The binder covered a patch of β-strands and neighbouring loops on copper resistance protein CopC from Alphaproteobacteria, a surface where lysines and arginines sit among a few hydrophobic side chains. The design was a helical minibinder of 74 residues.

Target sequence: MNHFLKLLTLVSFGTAVFSQALAHSDIEMTIPDNEAILEEVPETITIHMISKVRLTKVEMQYEDHPIVKIDISEYKKFQKEFTLTIETMGAGIYGIFWRALGQDGHPMNGSFTFTVIE

Starting binder: QQQREAEAARIAAAMTLEDFEQLLTELMSLVDRLEGSDDPDAVRVRRDFDEPGGRAKLYLILLEAIEVVERSEQ

Predicted starting complex, target first:
Amino acid sequence: MNHFLKLLTLVSFGTAVFSQALAHSDIEMTIPDNEAILEEVPETITIHMISKVRLTKVEMQYEDHPIVKIDISEYKKFQKEFTLTIETMGAGIYGIFWRALGQDGHPMNGSFTFTVIE
Amino acid sequence: QQQREAEAARIAAAMTLEDFEQLLTELMSLVDRLEGSDDPDAVRVRRDFDEPGGRAKLYLILLEAIEVVERSEQ
């Protein structure tokens, strides 16, 4: 089972592996908080992990636009906190999808969303 | 197959954190160089990189990625 099916099965297929990944959280907190409602688009997001990880991929989706990669090249070490610059797209729903590796090499992933109102 | 996996496990067990960070950096670079390729081996390498597995599996994927990139760039 691959990560596209993990993402799509919430919408299309509904596999247990994808559901487990979405229900599982290695995050202590995010800024914005998951499902936060904001009046302005933030220029950055912050992810606080429970343990040290190496980020391997972060993607953003604004509404139904194509998913874009967020630049993570600054973060080349295992650490708990990551602040990432995002492209401001205006009012709407933003989804953030991340992947990381723990210090033992096991993969982790998760997501959070926020909504910007006018 | 079993012999390669046992060797990879031995190597992974001996890795320091610095060794593992270097492995990840090199592997991510090689996987990026295979982006967009229709070569079945390149497709498999990219798929396997996304799947769970830990240090030993990542080391095996690195070895295959090196071979695929070298073959593709000859």
């Amino acid at each position: 089972m691959n990560h596209f099916l993990k993402l799509l099965t919430l919408v299309s297929f509904g596999t247990a592996v994808f559901s487990q990944a979405l229900a599982h959280s290695d995050i202590e907190m995010t800024i914005p908080d998951n499902e936060a409602i904001l009046e302005e688009v933030p220029e950055t997001i912050t992810i606080h992990m429970i343990s040290k990880v190496r980020l391997t991929k972060v993607e953003m989706q604004y509404e139904d636009h194509p998913i874009v990669k967020i630049d993570i090249s600054e973060y080349k070490k295992f650490q708990k906190e990551f602040t990432l610059t995002i492209e401001t797209m205006g009012a709407g729903i933003y989804g953030i999808f991340w992947r990381a590796l723990g210090q033992d090499g096991h993969p982790m992933n998760g997501s959070f969303t926020f909504t910007v109102i006018e | 197959q079993q012999q390669r996996e046992a060797e990879a496990a031995r190597i992974a067990a001996a890795m320091t954190l610095e060794d593992f960070e270097q492995l990840l950096t090199e592997l991510m670079s090689l996987v990026d160089r295979l982006e967009g390729s229709d070569d079945p081996d390149a497709v498999r390498v990219r798929r396997d990189f996304d799947e769970p597995g830990g240090r030993a599996k990542l080391y095996l994927i690195l070895l295959e990625a090196i071979e695929v990139v070298e073959r593709s760039e000859q």

All structures and binding changes here were computed, and none was checked by measurement. A script chose the swaps, always in the binder, and each step was compared with the baseline, meaning the best design up to that point.

## Step 1: E21→D, P52→A, R55→T

On binder helix 2, E21 lay against the target's K77 and F78. Loop residue P52 touched target P107, and R55 on helix 4 hydrogen-bonded to the target's Q103 backbone. The triple variant was predicted to bind far better and became the baseline.

D21 added a salt bridge to target R54, A52 made a backbone hydrogen bond to target R99, and T55 only grazed target D104. Binder G54 and L58 picked up the target's G105 and L101 respectively, while binder D50 lost its salt bridge to target R99. The loop may have settled more closely, but this step isolated no single swap.

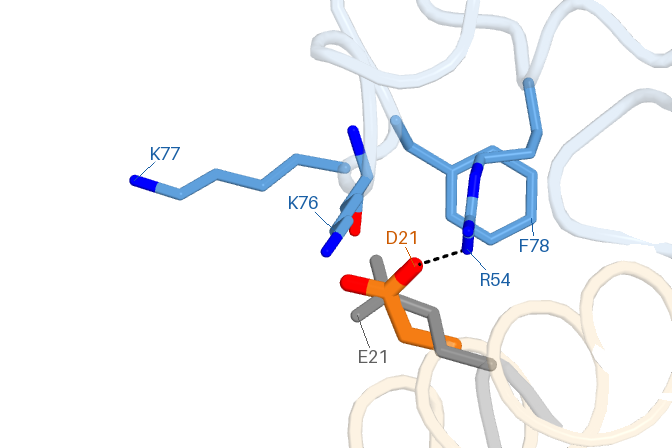
E21→D beside target R54, K76, K77 and F78, with the old side chain gray, the new one orange and target residues blue. Dashes in these pictures mark polar contacts in a single prediction; some don't hold up in repeat predictions, and the text doesn't count them.

## Step 2: F20→H

F20, on helix 2, rested on the target's F78, Q103 and G105. With histidine there, predicted binding dropped sharply, and the baseline stayed.

The model found no reliable placement for the binder. Histidine is smaller and more polar than phenylalanine, so it probably made a poor partner for the target's aromatic ring.

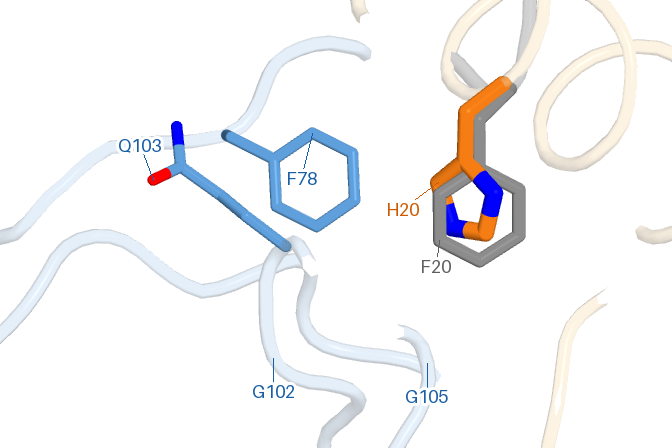
F20→H overlaid on the earlier pose, near target F78, Q103 and G105.

## Step 3: F49→D

F49, on helix 3, leaned on target T56. The swap was a large predicted regression and was dropped.

The binding pose became uncertain. Aspartate might look attractive near a basic surface, but it likely put a charge where nonpolar bulk was needed.

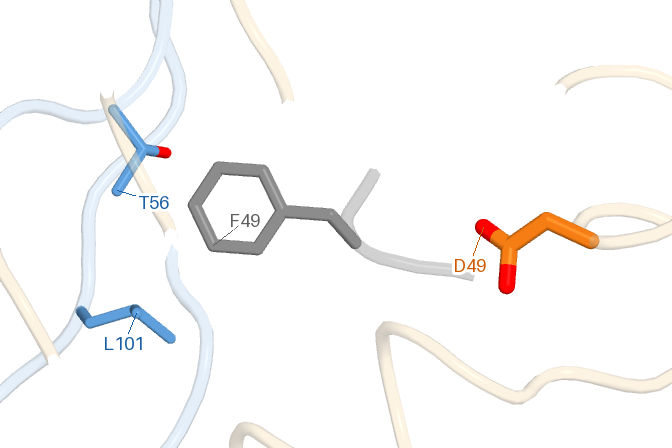
F49→D overlaid on the earlier pose, near target T56 and L101.

## Step 4: F20→A, D21→E, M28→K

All three sat on helix 2: F20 against target F78, D21 paired with target R54, and M28 against target T56. This mutant's modelled binding was greatly diminished, so it was not kept.

No convincing complex emerged. Losing the F20 ring was a plausible cause, given step 2, though the lysine could also have hurt.

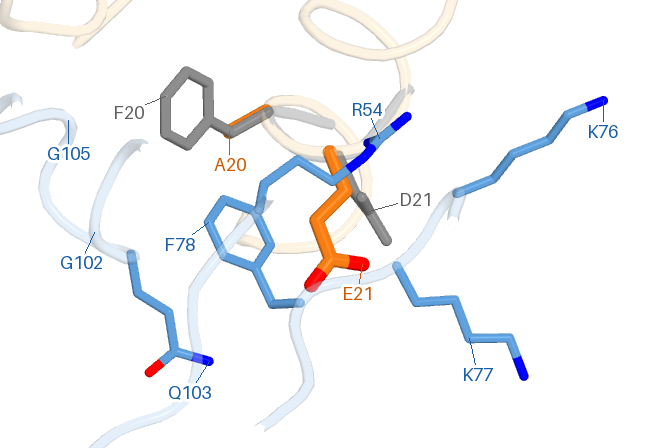
D21→E and F20→A overlaid on the earlier pose, near target R54, K77, F78 and Q103.

## Step 5: D21→E

D21 held its salt bridge to target R54 and touched the target's K77 and F78. Per the model, binding moved upward with glutamate alone, giving a new baseline.

E21 kept a backbone hydrogen bond to target R54, moved its salt bridge to target K77 and hydrogen-bonded to the target's F78 backbone. Binder T25 also met target K76. The extra methylene apparently gave the carboxylate a more useful reach. This restored the starting residue, suggesting that step 1's gain came from its other swaps.

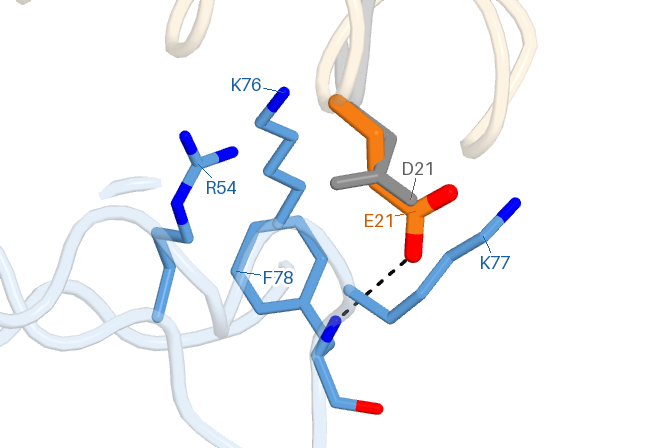
D21→E among target R54, K76, K77 and F78.

## Step 6: E21→A, D32→N

E21 engaged the target's R54, K77 and F78, while D32, further along helix 2, only brushed target K69. Predicted affinity declined steeply, and the baseline held.

The binder had no dependable pose. Both swaps removed a negative charge, but E21 had been much more involved and was the likelier loss.

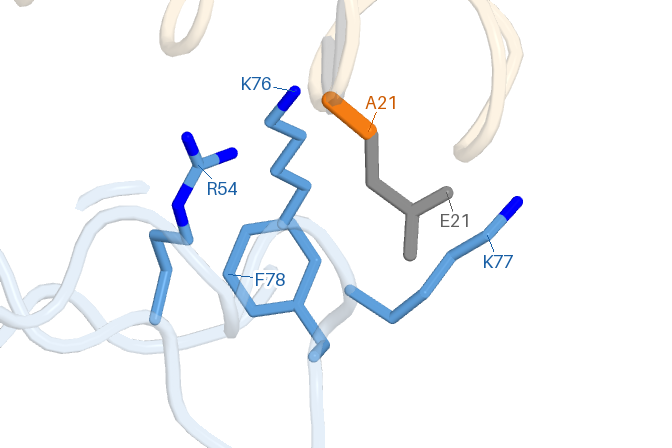
E21→A overlaid on the earlier pose, near target R54, K77 and F78.

## Step 7: F49→N, A52→M, L58→Y

F49 contacted target T56, A52 by now only skimmed the target's L101 and P107, and L58 on helix 4 lay on target L101. The model judged this variant's binding far worse, and it was discarded.

M52 reached target P107 and Y58 stayed on target L101, but N49 made no lasting contact. The backbone bond between binder G54 and target G105 also disappeared. A polar residue at 49 was again a suspect, though not the only one.

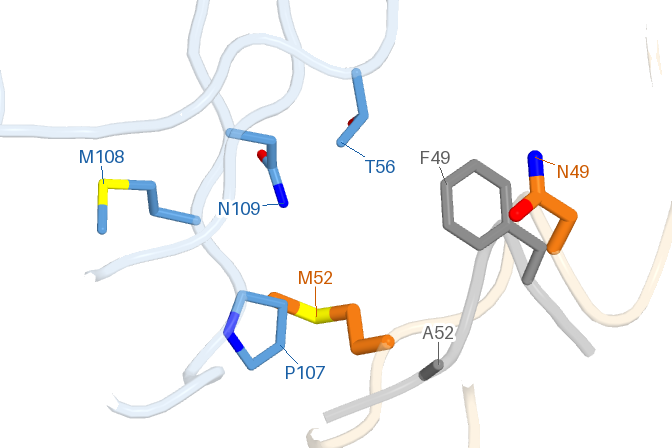
A52→M and F49→N with target T56, P107, M108 and N109.

## Step 8: A52→E, T55→R

Both old residues were marginal, A52 near the target's L101 and P107, and T55 near target D104. Making the two swaps raised predicted binding, and both went into the baseline.

E52 formed a backbone hydrogen bond to target R99. R55 packed against target D104 and hydrogen-bonded to the backbones of the target's Q103 and D104. Arginine's length probably helped it reach that loop, and glutamate may have suited the basic surroundings, but the credit could not be divided.

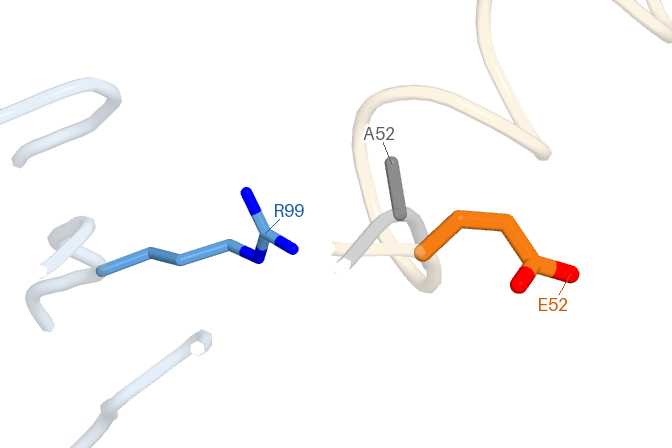
A52→E next to target R99.

## Step 9: E21→I

E21 bridged to target K77 and hydrogen-bonded to the target's F78 backbone. Isoleucine brought a major predicted regression and was not carried forward.

The model could no longer place the binder with confidence. Isoleucine can pack but cannot make either side-chain bond, so the carboxylate, shared by aspartate and glutamate, seemed to be what mattered.

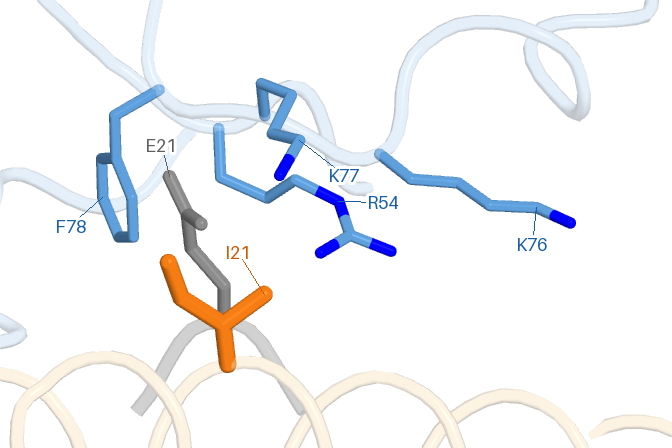
E21→I overlaid on the earlier pose, near target R54, K77 and F78.

## Step 10: L24→K, F49→A, R55→H

L24, on helix 2, nestled among the target's R54, F78 and L101. F49 touched the target's T56 and R99, and R55 held the target's Q103–D104 loop. Computed binding was severely diminished, leaving the baseline unchanged.

No trustworthy pose remained. Lysine brought a positive charge into a greasy spot beside an arginine, and the other swaps shortened contacting side chains, so any of them could have contributed.

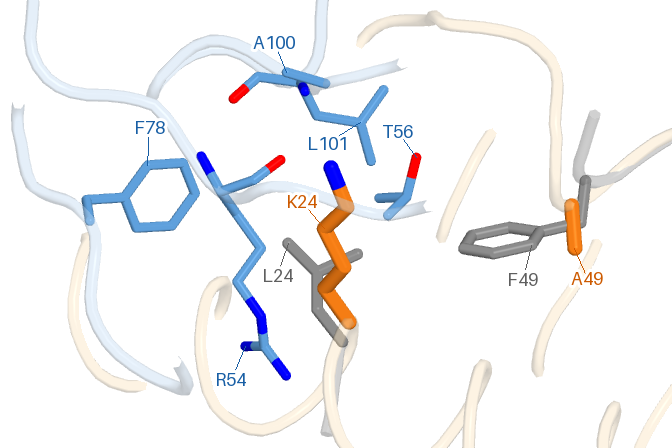
L24→K and F49→A overlaid on the earlier pose, near target R54, T56, F78 and L101.

## Step 11: D50→N

D50, on helix 3, had a salt bridge to target K57 and a backbone hydrogen bond to target R99. Modelled binding moved neither up nor down appreciably, so D50 stayed.

N50 kept the hydrogen bond and lost the salt bridge. That ion pair was evidently worth little, as is common when water competes for both partners.

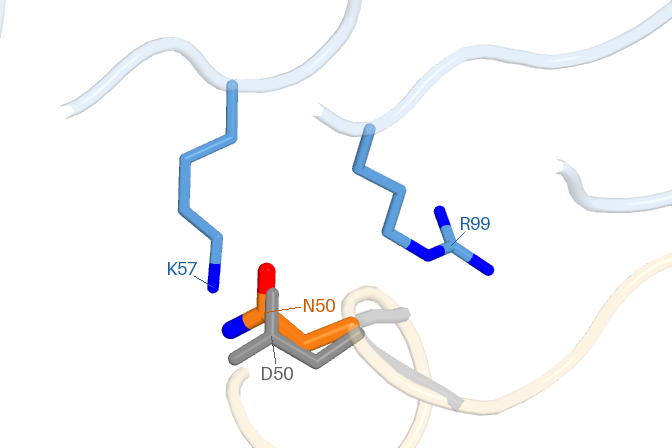
D50→N beside target K57 and R99.

## Step 12: L17→V, F20→H

L17, on helix 2, and F20 both touched the target's F78 and Q103, with F20 also reaching target G105. Expected affinity fell far below the baseline, and neither swap was kept.

Both new residues still met target F78, but their other contacts were gone, probably because smaller side chains covered less surface. The contacts did not explain why a pose survived here when F20→H alone had none.

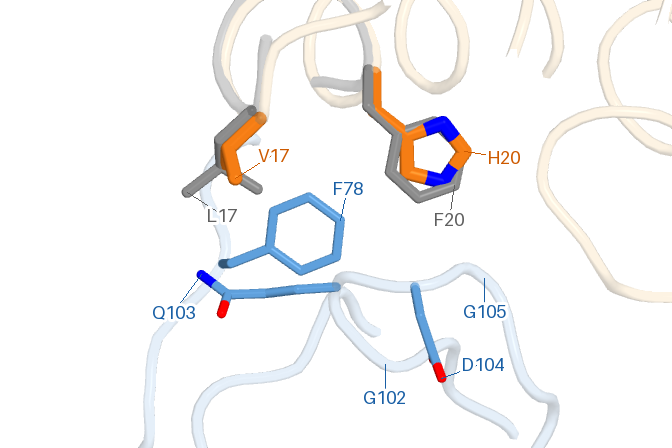
F20→H and L17→V near target F78, Q103 and G105.

## Step 13: D50→E, L58→H

D50 linked to the target's K57 and R99, and L58 sat on target L101. Predicted binding was judged about equivalent, and the baseline was retained.

E50 kept the salt bridge, and H58 still touched target L101. Binder positions 49, 50 and 52 all lost their backbone hydrogen bonds to target R99, which suggested that those bonds were dispensable or compensated for.

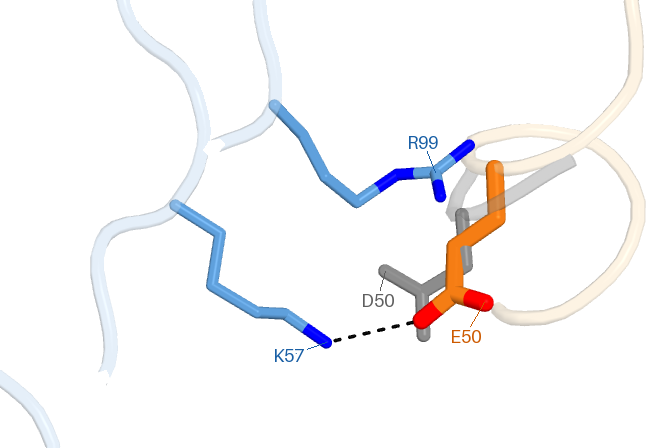
D50→E beside target K57 and R99.

## Step 14: F20→L

F20 spanned the target's F78, Q103 and G105. With leucine in its place, predicted binding went down heavily, and the swap was rejected.

The pose was again unreliable. Since leucine is also nonpolar, hydrophobicity alone appeared insufficient. Taken with histidine, this pointed to a need for a broad, flat, nonpolar ring.

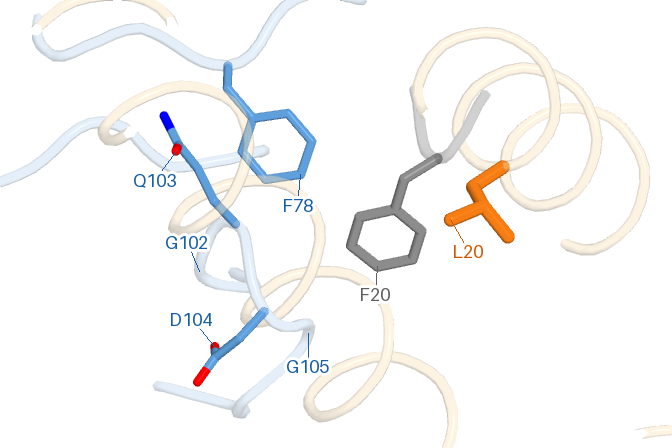
F20→L overlaid on the earlier pose, near target F78, Q103 and G105.

## Step 15: E21→M, M28→F, G53→A

E21 was bonded to the target's K77 and F78, M28 touched target T56, and loop residue G53 lay just within reach of the target's G105 and P107. The set registered as a large predicted regression and was abandoned.

The model settled on no clear binding mode. Methionine has glutamate's reach without its charge, so the result fitted a need for an acid at 21, although the other swaps were not cleared.

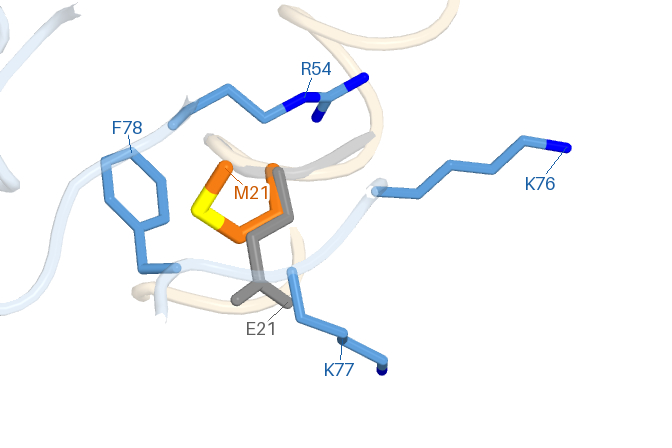
E21→M overlaid on the earlier pose, near target R54, K77 and F78.

## Step 16: M28→F, E52→K, L58→F

M28 contacted target T56, E52 had its backbone bond to target R99, and L58 contacted target L101. This mutant's predicted binding was diminished, so the baseline stood.

F28 spread across the target's R54, T56 and I72, while K52 and F58 kept the old contacts. Binder F49 lost its hold on target T56. The new ring may have crowded it out, or lysine may have been unwelcome near target R99.

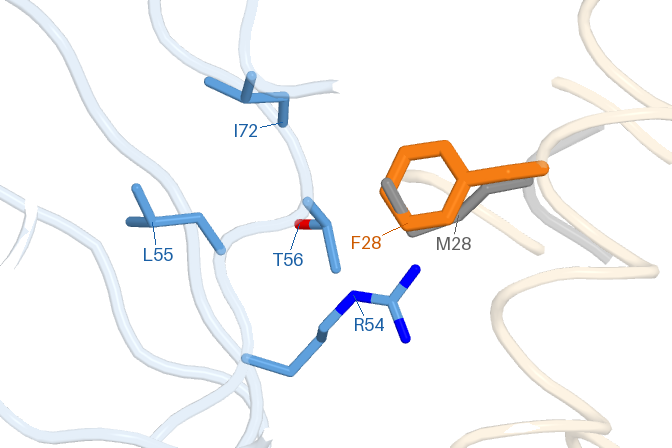
M28→F with target R54, L55, T56 and I72.

## Step 17: E52→Y, G54→P

In the binder loop, E52 hydrogen-bonded to target R99, and G54 paired backbone to backbone with target G105. Per the model, binding moved downward, and the pair was left out.

Both new residues made only glancing contact, and binder F49 lost its bond to target R99. Proline lacks a backbone NH and cannot adopt many of glycine's conformations, so it may have distorted the loop. Tyrosine's share was unknown.

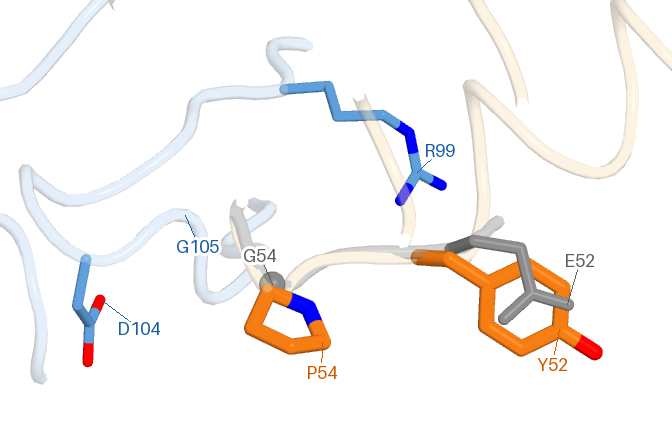
E52→Y and G54→P near target R99, D104 and G105.

## Step 18: M28→A, E52→R, G54→S

M28 rested on target T56, while E52 and G54 tied the loop to the target's R99 and G105. Computed affinity showed a large decline, and nothing was carried forward.

The complex could not be modelled convincingly. Lost packing at 28, a positive charge facing target R99 and a less flexible loop were all possible causes.

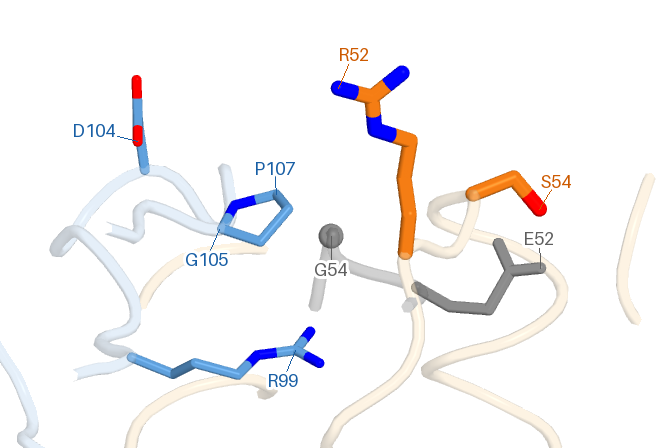
E52→R and G54→S overlaid on the earlier pose, near target R99, D104, G105 and P107.

## Step 19: L17→M, F49→L

L17 touched the target's F78 and Q103, and F49 packed on target T56 with a backbone bond to target R99. The variant's predicted binding was judged worse, and it was not adopted.

M17 kept both contacts. L49 kept the backbone bond but no longer reached target T56, making the missing ring the likelier cause.

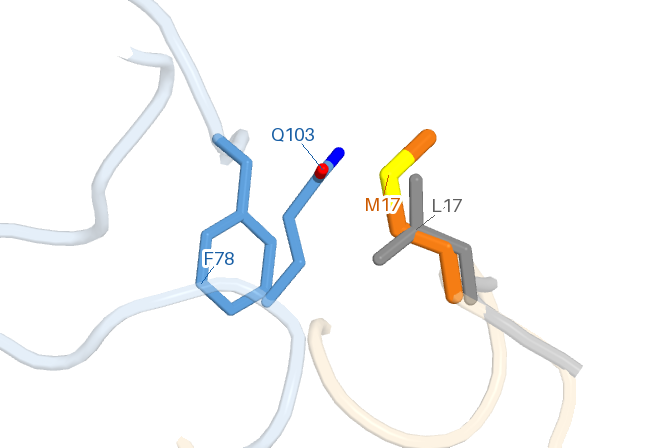
L17→M against target F78 and Q103.

## The final design

The best design was the baseline from step 8: QQQREAEAARIAAAMTLEDFEQLLTELMSLVDRLEGSDDPDAVRVRRDFDEEGGRAKLYLILLEAIEVVERSEQ

Its modelled interface was confident, and it was predicted to bind far better than the start. Because positions 21 and 55 had returned to their original residues, the only net change was P52→E. Step 1's gain with alanine suggested that removing proline from the loop was much of the benefit.

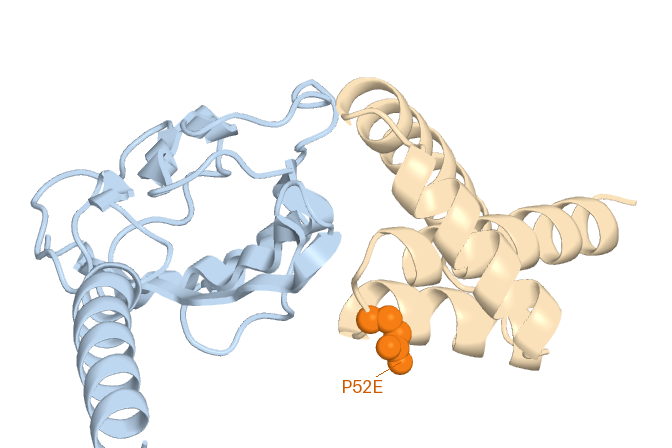
The final complex, with the target pale blue, the binder pale orange and side chains that differ from the start as orange spheres.

## What this target wants

The predictions favored a helix 2 with phenylalanine at 20 against target F78 and an acid at 21, preferably glutamate, reaching target K77. Phenylalanine at 49, over target T56, also looked important. The best design supported these with L17, L24 and M28, though those were only changed in combinations.

In the binder loop and just beyond it, the predictions favored glutamate at 52, glycine at 54 against target G105, and arginine at 55 along the target's Q103–D104 backbone. Position 50 tolerated asparagine, and glutamate there was tolerated together with histidine at 58.

The modelled results argued against replacing either phenylalanine, putting a nonpolar residue at 21 or keeping proline at 52. Positive charges at 24, 28 or 52 appeared only in variants predicted to bind worse, always alongside other swaps, so they are best treated with caution on this basic surface.